A nanobody against a heavy metal transporter from Betaproteobacteria

The target, a heavy metal transporter or one domain of it: MVTFEVKGMTCGHCAGLITKALKDLDSAAKVTIDIEQHLVSVVPIEATVEELQEAIVEAGYTQMPMV

The starting nanobody, numbered sequentially along the chain like the target: QVQLQESGGGLVMTGGSLRLSCAVSGRLPSNIIIAWFRQAPGKEREFVSGMWYGYGITYSADSVKDRFTISRDKTKNTVYLQMNSLKPEDTAVYYCAALQPTRGFDVDSPASFNYWGQGTQVTVSS

Structure prediction before any mutation:
């Protein structure tokens, strides 16, 4: 499981775009969203952490991995 | 409160198509997610396709993404599931469900969904 802080994810529209980007990359991945804390957690099936990061950036958002 | 009513289930031949409807009533937050789940006999309820209803952004399970399409008609407060190229393994009770995002939630887990319809049976025969 990897968690990203996405400070630009402030509403449902942003969360939806990020969800779609991650699911398009790895449709079997478990995606957990917390809009209030600006957190996105992913348990990937096929994607690497780097590919997950790139998907968030391509959706138009800056991300910071959390450990 | 959100209320959900499925319709459109039935018997269809392999390779056929069917469209399910989910009539949504009650108070709808702008960020509500509406999704379809299904449960085959002896199996756990599984995610099929979901939509961020206010924004029209959709996502689908890998097993159906090339065959099923979720859509909406906001004037009727109705969400649809268009099912094409149906297979016997698509046989299940299909549920419409709603998620009100308040805290951390899993976008496709049944446990995250707060409201459920009664289900509609879809049977695909050989």

All the structures and changes in binding described here came from computation, and none from measurement.

1. The first mutant carried V107->A in the binder's CDR3, and predicted affinity fell sharply against the starting design, our initial reference. V107 had rested against the target's helix at T19 and its strand at V31, while hydrogen bonding to V31 backbone to backbone. With alanine, the binder could not be placed reliably. Alanine can make the same backbone bond, so the loss probably came from removing the methyl groups that filled this spot. We kept valine.

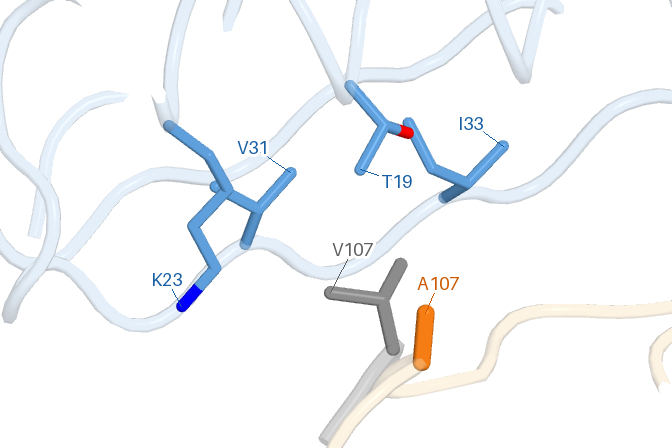
V107->A beside target T19, K23, V31 and I33, with the old side chain in gray, the new one in orange and the target's residues in blue. Here and below, any dashes link polar atoms that lie close in one sampled model; a bond that most other predictions lack is treated as absent in the text.

2. Next came T102->L, V107->T and D108->K, all in CDR3, which together were predicted to destabilize the complex severely. The binding mode became uncertain. T102 had made no consistent contact, but threonine at 107 brought a hydroxyl to a spot suited to methyl groups, and lysine replaced an aspartate that had formed a salt bridge with target K23. Either could have hurt, and we discarded the set without knowing each swap's share.

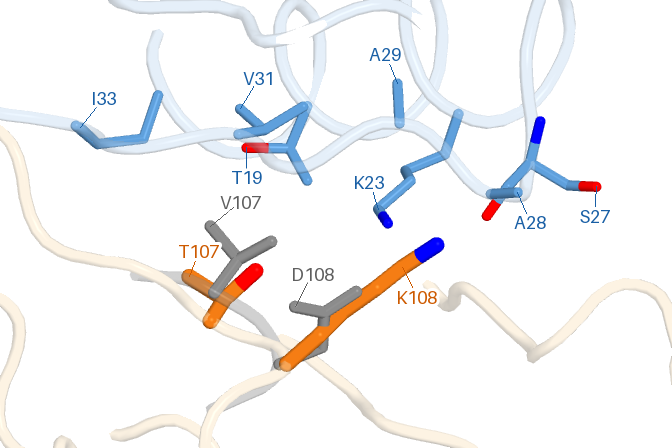
V107->T and D108->K, with the mutant laid onto the earlier design's pose, near target T19, K23, V31 and I33.

3. With R103->Q, also in CDR3, predicted affinity stayed about level. Arginine had only grazed target D34, and glutamine did the same. Although a positive charge near an aspartate might look useful, it seemed to contribute little here. The reference was unchanged.

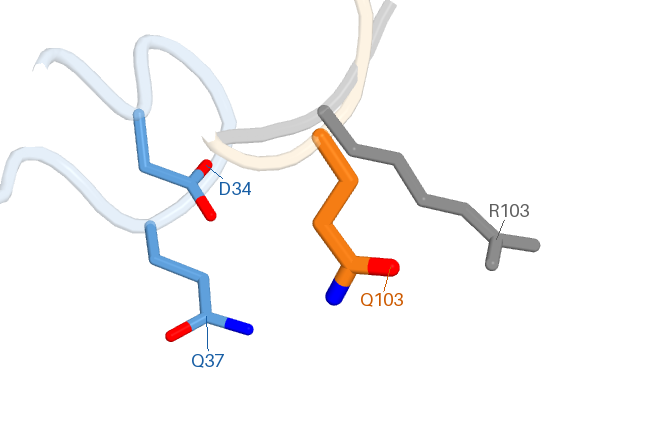
R103->Q with target D34 and Q37.

4. At the same position, R103->G was predicted to stabilize the complex. Glycine lay only lightly against target I33 and D34, so the contacts do not explain the gain. Since glutamine had made no difference, losing the charge was unlikely to be enough. Perhaps glycine's backbone freedom let the loop settle more comfortably along the target's strand. This mutant became the reference.

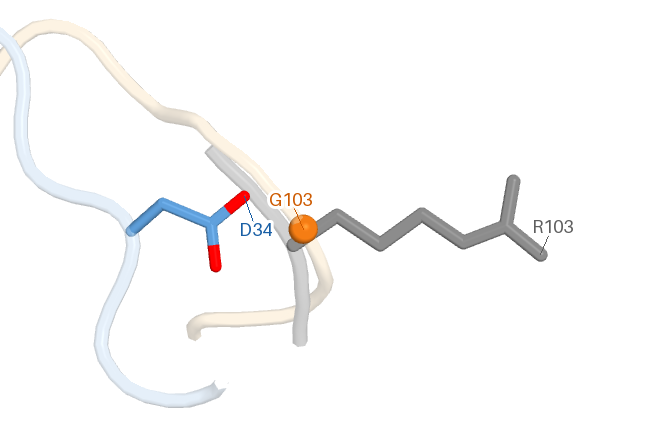
R103->G with target D34.

5. In CDR1, N31->D left predicted affinity essentially unchanged. The binder's asparagine had leaned on target G12 and hydrogen bonded to its backbone. Aspartate, which has no side-chain amide to donate a hydrogen bond, kept only a marginal contact. That bond was apparently dispensable, but we gained nothing and stayed with asparagine.

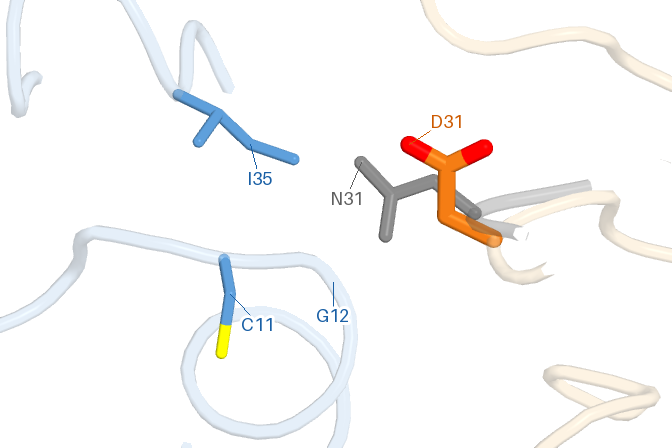
N31->D beside target C11, G12 and I35.

6. Back in CDR3, D108->Y produced a large fall in predicted affinity. The aspartate had paired with K23 on the target's helix, and with tyrosine there was no dependable model of the complex. Tyrosine both removes the negative charge and adds a bulky ring, so a lost salt bridge, crowding or both could have been responsible. D108 stayed.

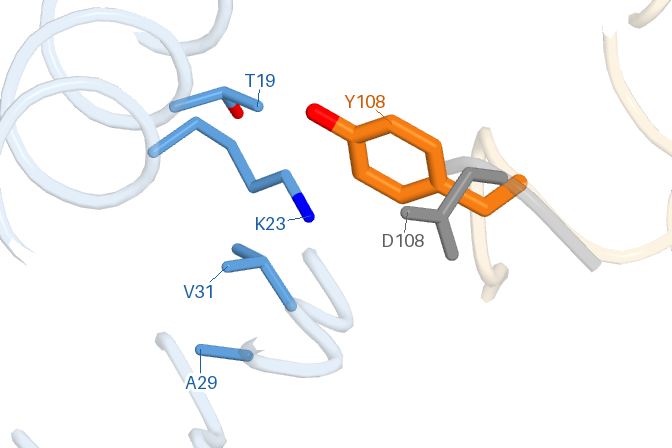
D108->Y near target T19, K23, A29 and V31.

7. This mutant combined N31->G in CDR1 with F105->A and V107->L in CDR3, and it was predicted to destabilize the complex greatly. Its position on the target was unresolved. In the reference, N31 had bonded to target G12, while F105 lay against target I33 and paired with its backbone, much as V107 did with V31. The swaps thus stripped a ring from one strand contact and lengthened the side chain at the other. I suspect those more than N31->G, given the earlier tolerance for aspartate at 31, but none was isolated and none was kept.

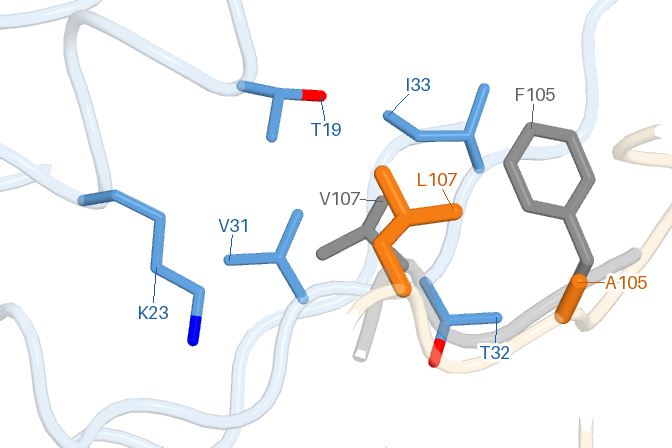
V107->L and F105->A with target T19, K23, V31, T32 and I33.

8. For D106->M, between those CDR3 strand contacts, the prediction was no appreciable change in affinity. The aspartate had formed a salt bridge with target K30 in the starting design, but in this reference it merely brushed target V31 and T32. Methionine lay against K30, whose long hydrocarbon stem can accommodate a nonpolar neighbor. The position seemed tolerant, and we retained aspartate.

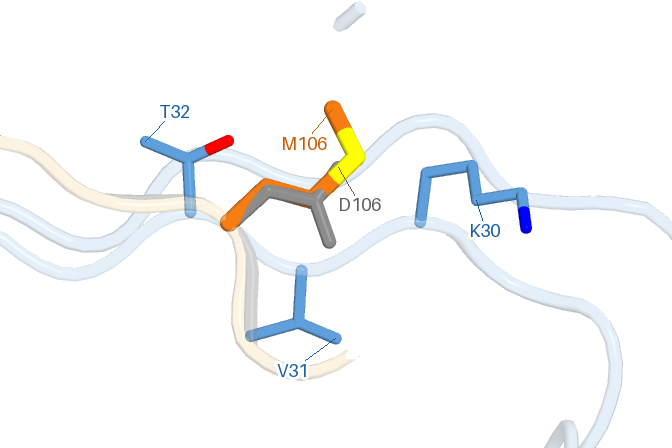
D106->M along target K30, V31 and T32.

9. We then had W52->F in CDR2 with G103->R and D108->T in CDR3, and predicted affinity fell. Tryptophan had covered G12, A15, G16 and T19 on the target's helix, and phenylalanine kept all of these except G12. Arginine, like glycine, hardly engaged target I33 and D34, while threonine reduced the salt bridge with K23 to a glancing contact. Undoing the earlier glycine gain and losing that charge pair were both plausible costs, so the ring swap could not be judged separately. The reference stood.

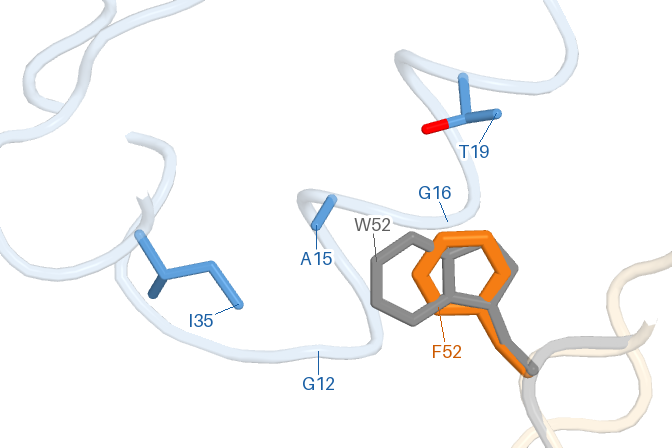
W52->F over target G12, A15, G16, T19 and I35.

10. Y55->L and Y59->F in CDR2, together with V107->L in CDR3, sent predicted affinity steeply down. No trustworthy arrangement of the partners emerged. Y55 had sat against target G12 and H13, and Y59 farther along the helix against T19 and K23. The first lost its ring and the second only its hydroxyl. Both mutants with leucine at 107 had now fared badly, which suggested a poor fit at T19 and V31, though leucine was never tried alone. We dropped all three swaps.

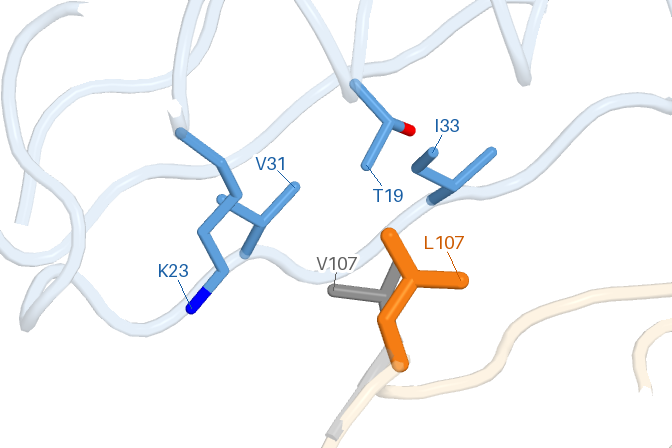
V107->L beside target T19, K23, V31 and I33.

11. On its own, V107->E was predicted to destabilize the complex by a wide margin. Glutamate still touched target T19 and V31 and even formed a salt bridge with K23, but the backbone pairing with V31 disappeared. Elsewhere, binder Y59 lost contact with K23 and binder G104 lost its backbone hydrogen bond to D34, while F105 picked up target I35 and D106 picked up target T32. I read this as a shifted interface, in which the new contacts could not make up for displacing a compact, nonpolar anchor. Valine remained.

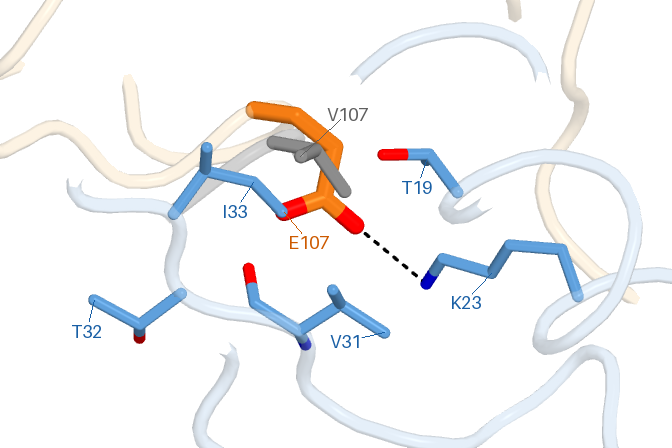
V107->E with target T19, K23, V31, T32 and I33.

12. The next mutant joined Y59->P in CDR2 to G104->A and F105->T in CDR3, and its predicted affinity dropped heavily. Where it would sit on the target was unclear. Proline removed the ring that had met target T19 and K23, and it also constrains the backbone. Alanine replaced the glycine whose backbone had bonded to D34, and threonine offered I33 much less nonpolar surface than phenylalanine. With both the helix and strand contacts altered, we could not single out a cause, and we kept the reference.

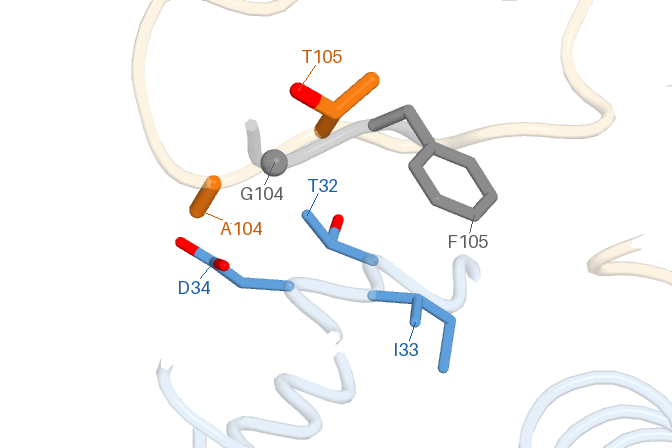
F105->T and G104->A along target T32, I33 and D34.

13. With G104->S alone, predicted affinity rose. Glycine had reached target D34 through a backbone hydrogen bond, whereas serine nestled against D34 without that bond. A small polar side chain may suit this acidic end of the strand by adding contact with little bulk. It also showed that position 104 did not have to be glycine. This mutant, carrying G103 and S104, became the reference.

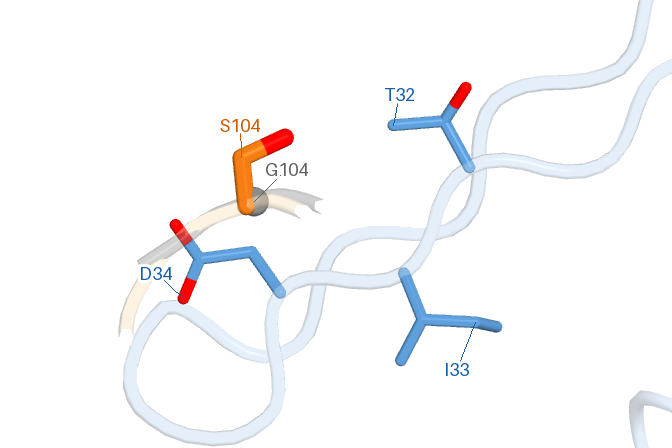
G104->S beside target T32, I33 and D34.

14. In CDR2, Y55->F was predicted neither to stabilize nor to destabilize the complex noticeably. Phenylalanine met target G12 and H13 just as tyrosine had. The ring evidently supplied the contact at this end of the helix, with little help from the hydroxyl. We kept tyrosine.

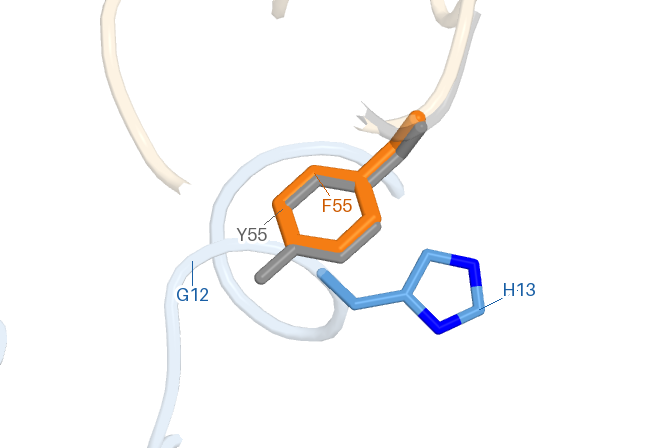
Y55->F against target G12 and H13.

15. F105->L in CDR3 brought a major fall in predicted affinity. Phenylalanine had lain against target I33 and shared a backbone hydrogen bond with it, and the leucine mutant could not be positioned with any certainty. This time the swap was isolated, and it suggested that being hydrophobic was not enough. The broad, flat ring may cover I33 or support the loop in a way that a branched chain cannot, which would also fit the mutants containing alanine and threonine here. F105 stayed.

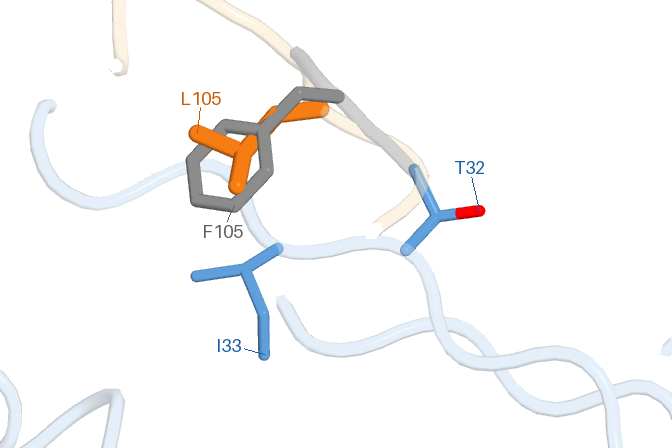
F105->L with target T32 and I33.

16. Combining N31->D in CDR1, W52->F in CDR2 and D106->E in CDR3 was predicted to stabilize the complex. In this reference N31 only skimmed target G12, and aspartate did likewise. Phenylalanine again gave up G12 while keeping A15, G16 and T19. D106 now had a salt bridge with target K30 and a hydrogen bond to T32. The longer glutamate lost the T32 bond but kept the salt bridge and also lay against K30.

That closer fit might have helped, but no swap could take the credit alone. N31->D had been neutral earlier, and W52->F had appeared in a mutant predicted to bind less well. All three went into the new reference.

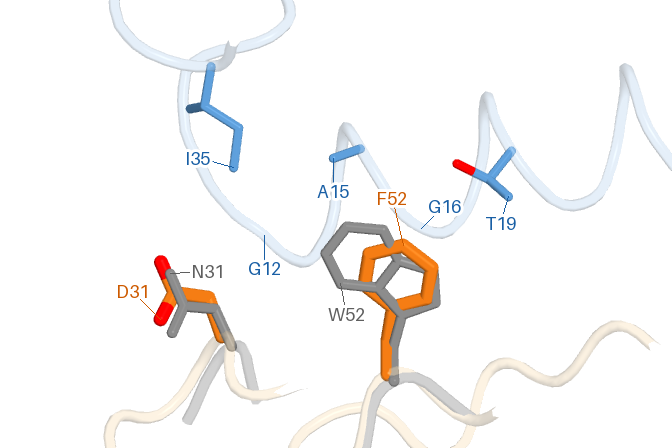
W52->F and N31->D near target G12, A15, G16, T19 and I35.

17. From that reference, F52->L in CDR2 lowered predicted affinity drastically. Leucine touched target G12 and G16 but lost the contacts that phenylalanine had made with A15 and T19. Glycine and alanine leave a shallow, open face on a helix, and a flat ring probably covers it better than a branched chain. That would explain why both tryptophan and phenylalanine were accommodated. We kept F52.

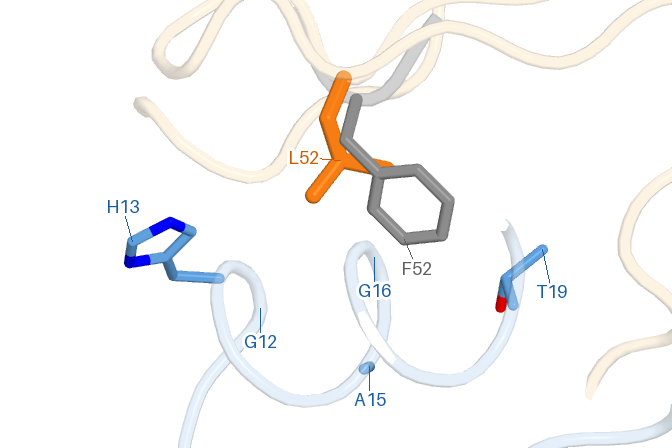
F52->L over target G12, H13, A15, G16 and T19.

The best design overall was mutant 16, which carried N31->D, W52->F, R103->G, G104->S and D106->E. Its interface was modelled with confidence, and its predicted affinity was far above that of the starting nanobody.

Its sequence: QVQLQESGGGLVMTGGSLRLSCAVSGRLPSDIIIAWFRQAPGKEREFVSGMFYGYGITYSADSVKDRFTISRDKTKNTVYLQMNSLKPEDTAVYYCAALQPTGSFEVDSPASFNYWGQGTQVTVSS

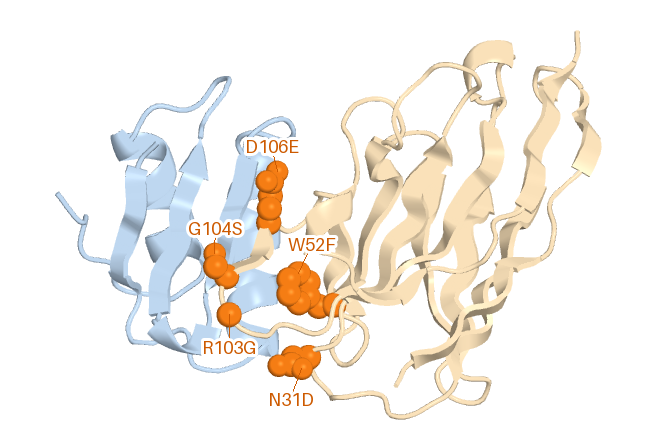
The whole final complex, with the target in pale blue, the binder in pale orange and the side chains that differ from the start as orange spheres.

So what did this target want? The predictions favored a binder that covered the helix with CDR2 and ran CDR3 along the neighboring strand. On the strand, they favored phenylalanine at binder position 105 against target I33 and valine at 107 against T19 and V31, each paired with the strand's backbone. Just before these, glycine at 103 and serine at 104 suited the region around target D34. Acidic side chains at 106 and 108 met target K30 and K23, although 106 also tolerated methionine.

On the helix, the predictions favored an aromatic ring at binder position 52 over A15, G16 and T19, and accepted either tyrosine or phenylalanine at 55 against G12 and H13. Binder I57 lay against G16, L17 and K20, Y59 against T19 and K23, and framework D62 hydrogen bonded to S27 in a target loop. None of those three was varied alone, so their requirements remained open.

The swaps to avoid, by these predictions, were leucine in place of the rings at 52 and 105, alanine or glutamate at 107, and tyrosine at 108. Every mutant that altered F105, V107 or D108 lost predicted affinity, making those the first residues to preserve.